# Reading a nanobody interface on PhoU, edit by edit

The surface of PhoU covered by this nanobody is largely helical, with hydrophobic side chains lying beside basic ones and an acidic stretch of loop. PhoU is a bacterial accessory protein of the phosphate-specific transport system.

Target sequence: MRDAFHEDLDKISDSLVEMTRLVGSAMSRATTALLDSDLGLAEGVIENDVQIDAIRDDIDEMAVQLIAQQQPVATDLRIVVTALHMASSLERMGDLAEHVAKVARLRYPHKAVPPQANATIVEMAQIAERLVAQAGSIIAAKDVDGAEALHADDDEMDRLHRDMFVLLVDEGWEGGTESAIDVTLLARYFERFADHAVSVARQVAYLVTGEWEHKRRVGAPA

Starting nanobody: QVQLQESGGGLVQAGGSLRLSCAGSGRFSGIISMAWFRQAPGKEREFVSSISLGGGITVYRDSVKGRFTIARDNAANAVYLQMNSLKPEDTAVYYCAAIDEEEPSAYWGQGTQVTVSS

Structure prediction before any mutation:
């Protein structure tokens, strides 16, 4: 057993967990800025994105040092690559939170989300925040099967995304052109954020065991 | 940046057809959908139709559903709006828009006039 490899991988995993916390905080604050038209909060989210980038850079450096010093091969090298893919997804989730904050800033002092879309946006944001928190818990617990619990919320996010288009095409839409574009982008940002959170959680099985989730299951194809 | 140019507008009698084109140029890597909007004199600009670039999913304003068809040509960065059974109420300047995911914004064309006479 390579104890040094596992210790270094645990450091990378701890950084991934911290990344999920920062990304979750960014989306929560971006959503608040969006719904409350809070310019200062929106600008804070945009400015603080560098913290997420810094952790991503730290993970990249730890991975390079791990590879250079311990020369992992086969399964162990693929585990390190999986951790890098997870970090990339989390950085992209930070970018999506930043995009939400930028919509809030763009429309200040007016609210970007019209009354007709408000409930749907709130629900999408709540699901997004729950999913990233669950992804962080799954990484921290090394929970190889934890991603299965996320399917219901992922499906609900897809339904809410479709519901947004139902609102936009209705002849009773009163939000106007600007809000229609804003709501389209916001719904996309939340849905993409949720997709990345689920993908990160699914990769924990491989991060821990070196086997893809579907290959671990009895009777699964290849 | 993305640049959009509409064409195909004109004068047509009620019940007639027109085909609008929107040719895009520039960097399209962040564009997730393209759309048509229209603005009648004295009214606000309104959504008409959109198509996603990744999956070809189409969306139509209820008042044009069944009469208008949006299509895309990804190789040409172009979208088209086939407008059938035109009504005087469809008279407007039609605008093409490209919606950018990575720079939260929309790019707009200059518009093309559609006039439907009774």

All structures and changes in binding came from computation, not experiment. Numbering runs sequentially along each chain instead of following an antibody scheme. Each mutant was made from, and compared with, the parent sequence, meaning the best design up to that point.

In the starting model, the nanobody's CDR1 residue I32 rested on PhoU R188, while CDR3 reached target residues including H99, I181 and Y189. The framework also took part, with F37 and W108 against PhoU T177 and F47 against PhoU V169.

## CDR1 and CDR3 against the helices

The modelled interface deteriorated sharply with I32L/E102L/P104L. In the parent sequence, I32 lay on PhoU R188, E102 grazed PhoU H99, and P104 nestled among the target's H99, K102, V103 and Y189. The mutant could not be placed reliably, so its contacts were unknown. No single edit could be blamed, and all were discarded.

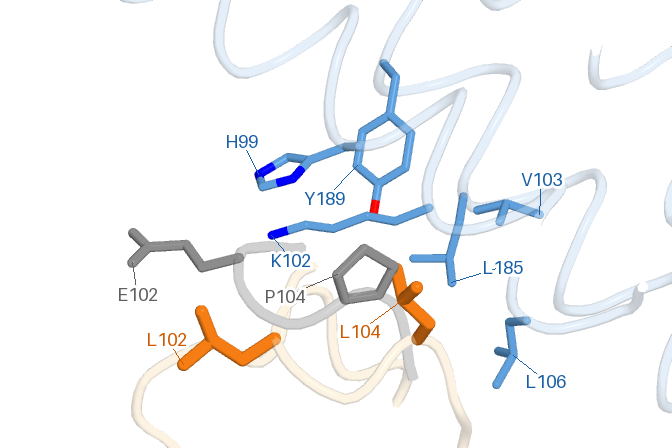
P104L and E102L near PhoU H99, K102, V103 and Y189, with old side chains in gray, new ones in orange and target residues in blue. In every panel, a dashed line is a polar contact in that particular model; the discussion ignores those that don't recur across predictions.

A106F was predicted to destabilize the complex severely and was dropped. The small CDR3 alanine had fitted against PhoU I181, whereas the phenylalanine mutant found no convincing binding position. There may have been too little room for a ring.

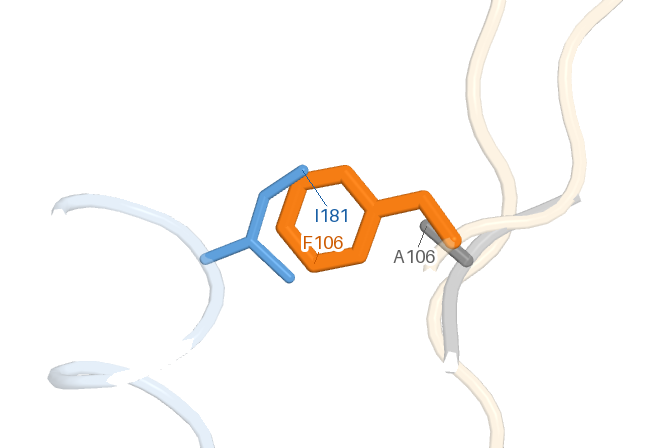
A106F beside PhoU I181, with the mutant laid onto the parent sequence's pose.

With I32F, predicted affinity was much higher, and this mutant became the parent sequence. Isoleucine had packed only against PhoU R188, but phenylalanine also covered T184 and L185. The broad ring probably buried more nonpolar surface while staying alongside the arginine. Elsewhere, nanobody F37, D62 and I99 gained contact with PhoU A180, V169 and I181, respectively.

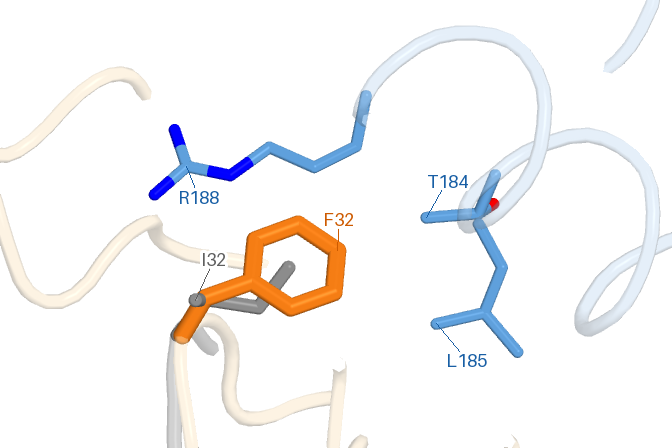
I32F beside PhoU T184, L185 and R188.

A106I was expected to reduce affinity greatly and was not kept. Alanine had sat against PhoU I181, and replacing it again left no trustworthy model of the complex. Since aromatic and branched side chains both fared badly, size was the likely problem.

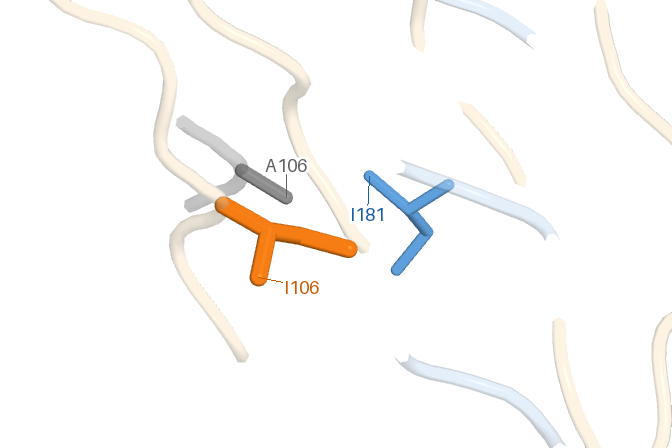
A106I beside PhoU I181.

## Polar positions in CDR3 and CDR1

Predicted affinity was far lower for E101L, so glutamate stayed. It had formed salt bridges with PhoU R188 and R192. Leucine packed against the target's R188 and Y189 and kept a backbone hydrogen bond to Y189, but lost the salt bridges and a backbone bond to H99. The contacts recently gained by nanobody F37, D62 and I99 also disappeared. Nonpolar packing was apparently a poor substitute for charge pairing here.

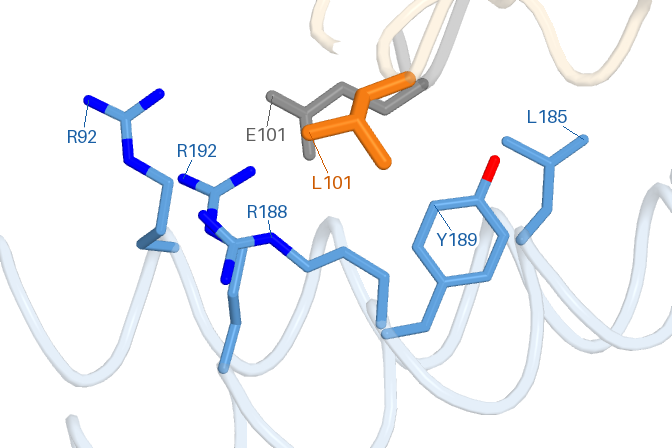
E101L among PhoU L185, R188, Y189 and R192.

D100S made the modelled interface deteriorate markedly and was rejected. Aspartate had only brushed PhoU L185 and Y189, and serine brushed L185, so direct contacts explained little. However, nanobody F37 lost its packing against PhoU A180 and I181, and P104 lost PhoU H99. The aspartate may have helped to shape CDR3.

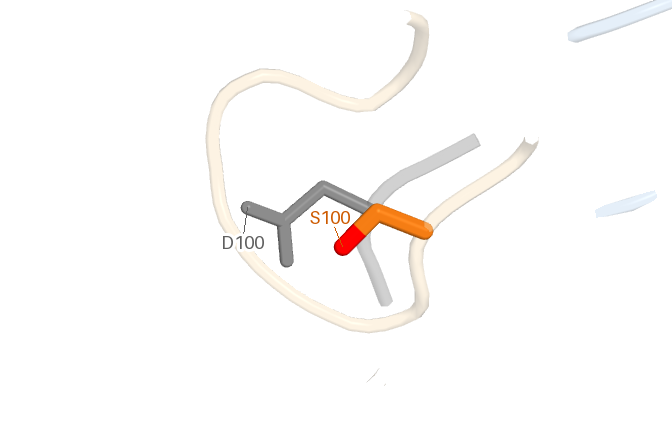
D100S, with no target residue close enough to be drawn.

The CDR1 edit S33L was predicted to destabilize the complex and was set aside. Serine had made no lasting target contact, and leucine just reached PhoU T184. Nanobody R45 gained packing against PhoU T177, but F37 parted from PhoU A180 and I181, and P104 from PhoU K102. The added bulk perhaps shifted how the nanobody sat.

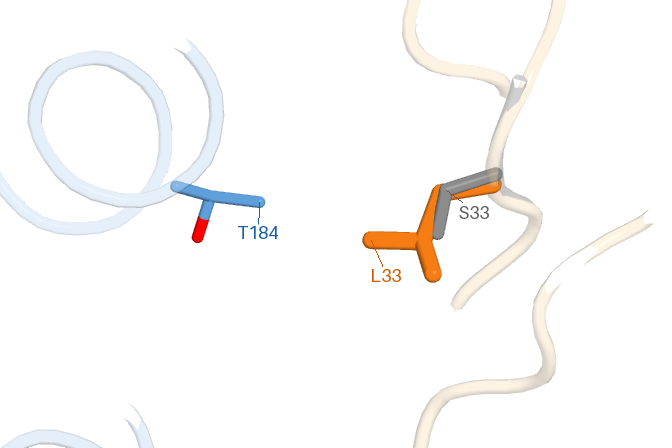
S33L near PhoU T184.

## Hydrophobic contacts of CDR2 and CDR1

The modelled interface improved with V59L, which joined I32F in the parent sequence. Both valine and leucine at this CDR2 position lay against PhoU F165, and the longer leucine may have fitted the aromatic ring more closely. Nanobody E101 also gained packing against PhoU R188, although F37 lost contact with PhoU A180 and I181. Losing those framework contacts was therefore not decisive in itself.

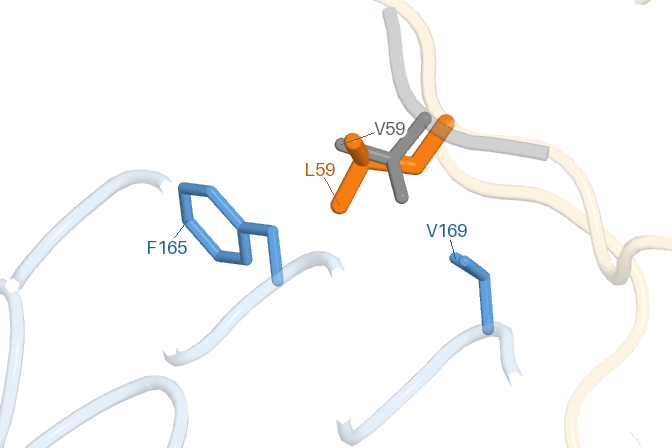
V59L beside PhoU F165 and V169.

The reversion F32I lowered predicted affinity, and phenylalanine was retained. Isoleucine still touched PhoU R188 but gave up T184 and L185. With no other contacts changing, this supported the idea that the ring's wider reach mattered.

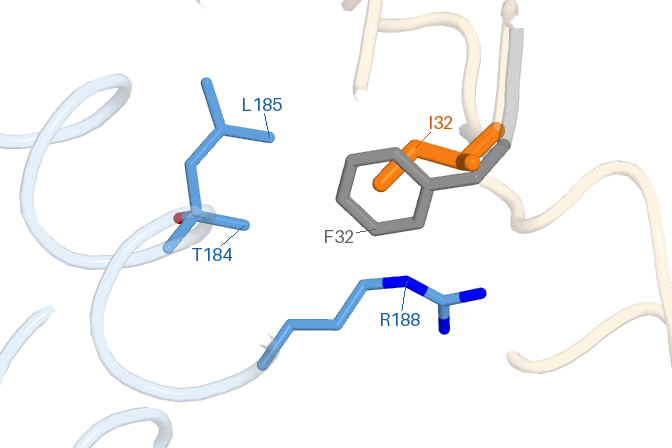
F32I beside PhoU T184, L185 and R188.

## The acidic stretch of CDR3

E101Y was expected to reduce affinity and was not carried forward. Like leucine, tyrosine packed against PhoU R188 and Y189 and preserved the backbone hydrogen bond to Y189, but could not form the salt bridges to R188 and R192. Nearby, nanobody E103 gained a salt bridge with PhoU K102, while E102 lost its pairing with PhoU R92. Both replacements suggested that position 101 needed its negative charge.

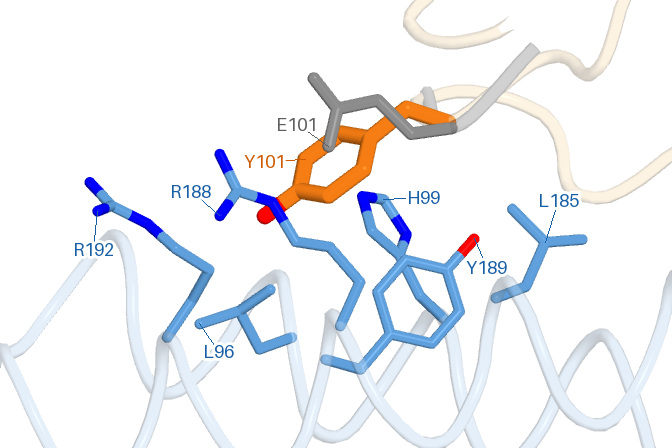
E101Y among PhoU H99, L185, R188, Y189 and R192.

For D100V, predicted affinity was much lower, leaving the parent sequence unchanged. Either side chain only skimmed PhoU L185 and Y189. Nanobody F37 regained PhoU I181, but A106 lost it, and E102 lost its salt bridge to PhoU R92. As with serine, the changes appeared at other residues, consistent with an indirect, structural role for aspartate.

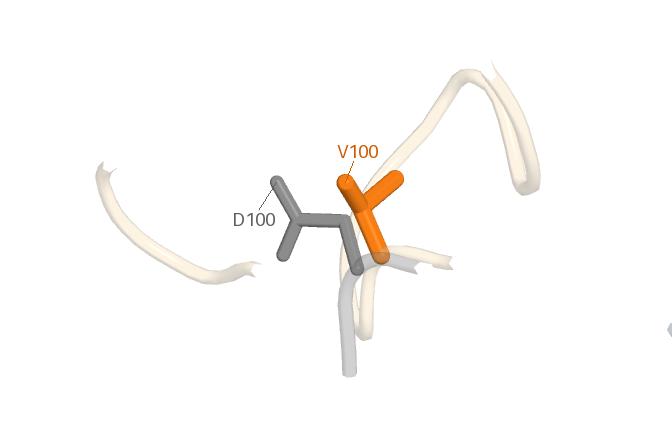
D100V, with no PhoU residue near enough to appear.

## The loops around PhoU R188 and H99

G54D/T58A/P104V was predicted to stabilize the complex, and all three edits entered the parent sequence. Where glycine had made no persistent contact, D54 formed a salt bridge with PhoU R188. Position 58 made no steady contact before or after. V104 kept proline's packing against PhoU K102 and V103 and added H99. In the framework, F37 gained PhoU A180 and I181, and F47 gained PhoU L168. The charge pair and the extra packing were both plausible contributors, but no mutant isolated these edits.

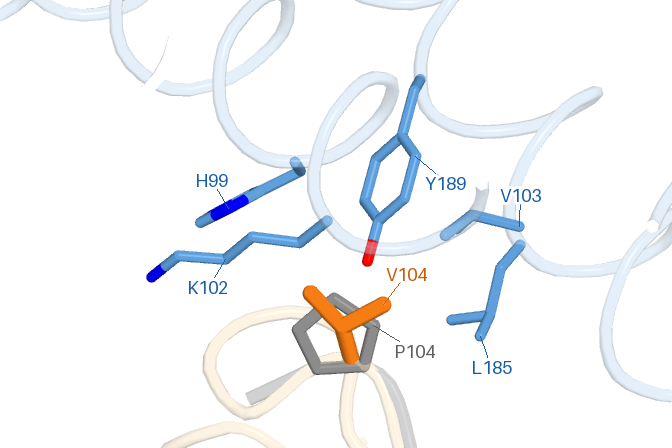
P104V near PhoU H99, K102, V103 and Y189.

With F32V/D54L/E101K, the modelled interface deteriorated drastically, and the mutant was discarded. It removed the ring covering PhoU T184, L185 and R188, along with the acidic partners of R188 and R192. No dependable binding arrangement emerged. Lysine might have been repelled by the arginines, though its effect could not be separated from the others.

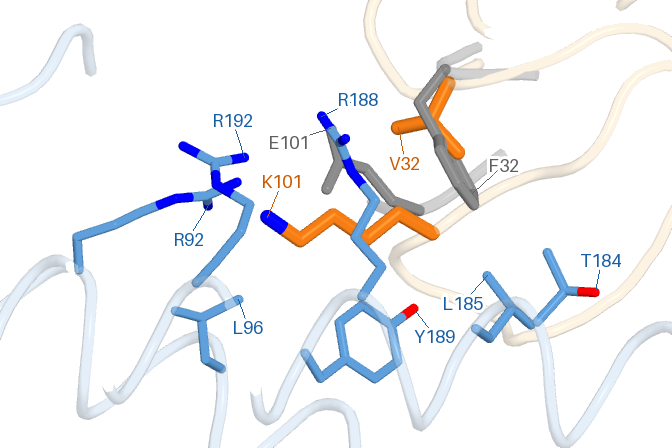
E101K and F32V near PhoU T184, L185, R188 and R192, with the mutant laid onto the parent sequence's pose.

F32D was expected to reduce affinity steeply and was rejected. Phenylalanine had spanned PhoU T184, L185 and R188, whereas aspartate held no stable contact. Nanobody F37 and I99 also lost PhoU I181, and F47 lost PhoU L168. Despite the nearby arginine, this position seemed to need nonpolar surface more than negative charge.

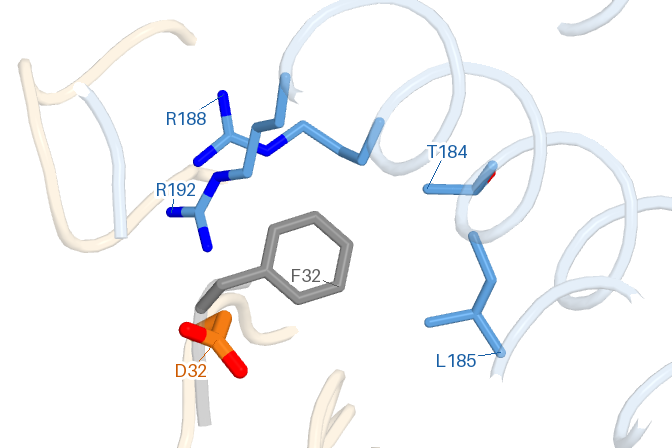
F32D near PhoU T184, L185, R188 and R192.

Predicted affinity was far lower for F32L/D54S/I99Y, which was not kept. Previously, F32 had covered PhoU T184, L185 and R188, D54 had paired with R188, and I99 had packed against PhoU I181, T184 and L185. The mutant's placement was too uncertain to show new contacts. A lost ring, a lost charge or crowding by tyrosine could each have contributed.

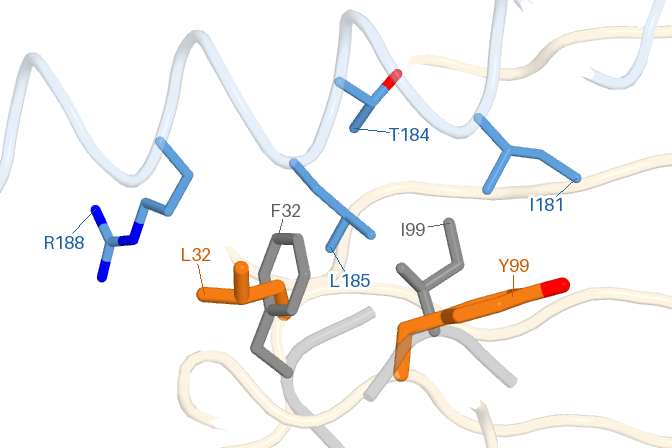
F32L and I99Y near PhoU I181, T184, L185 and R188.

## The whole interface

The best design carried I32F/G54D/T58A/V59L/P104V. Its interface was modelled with confidence, and its predicted affinity was far higher than that of the starting nanobody.

Final nanobody: QVQLQESGGGLVQAGGSLRLSCAGSGRFSGIFSMAWFRQAPGKEREFVSSISLDGGIALYRDSVKGRFTIARDNAANAVYLQMNSLKPEDTAVYYCAAIDEEEVSAYWGQGTQVTVSS

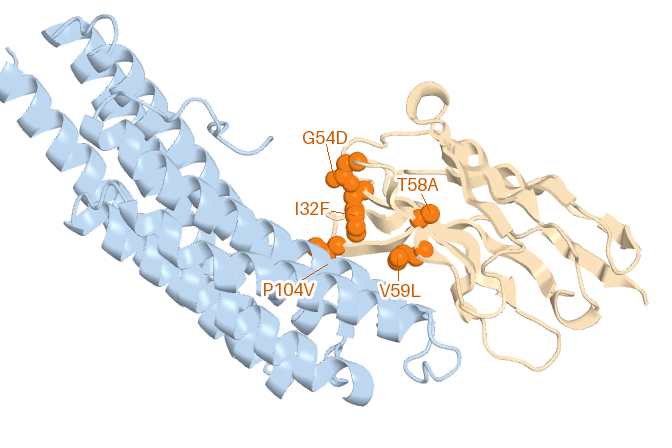
The final complex, with PhoU in pale blue, the nanobody in pale orange and side chains that differ from the start as orange spheres.

The predictions favored hydrophobic packing flanked by acidic side chains. Single edits supported an aromatic ring at nanobody position 32 over PhoU T184, L185 and R188, leucine at 59 against PhoU F165, and glutamate at 101 facing PhoU R188 and R192. Nanobody D54, A58 and V104 were favored only as a group. I99 and the framework aromatics F37, F47 and W108 supplied further packing, although none was tested alone.

The predictions argued against enlarging the nanobody's A106 or S33, removing the charge at 101, or putting aspartate at 32. They also favored keeping D100, even though it scarcely met the target.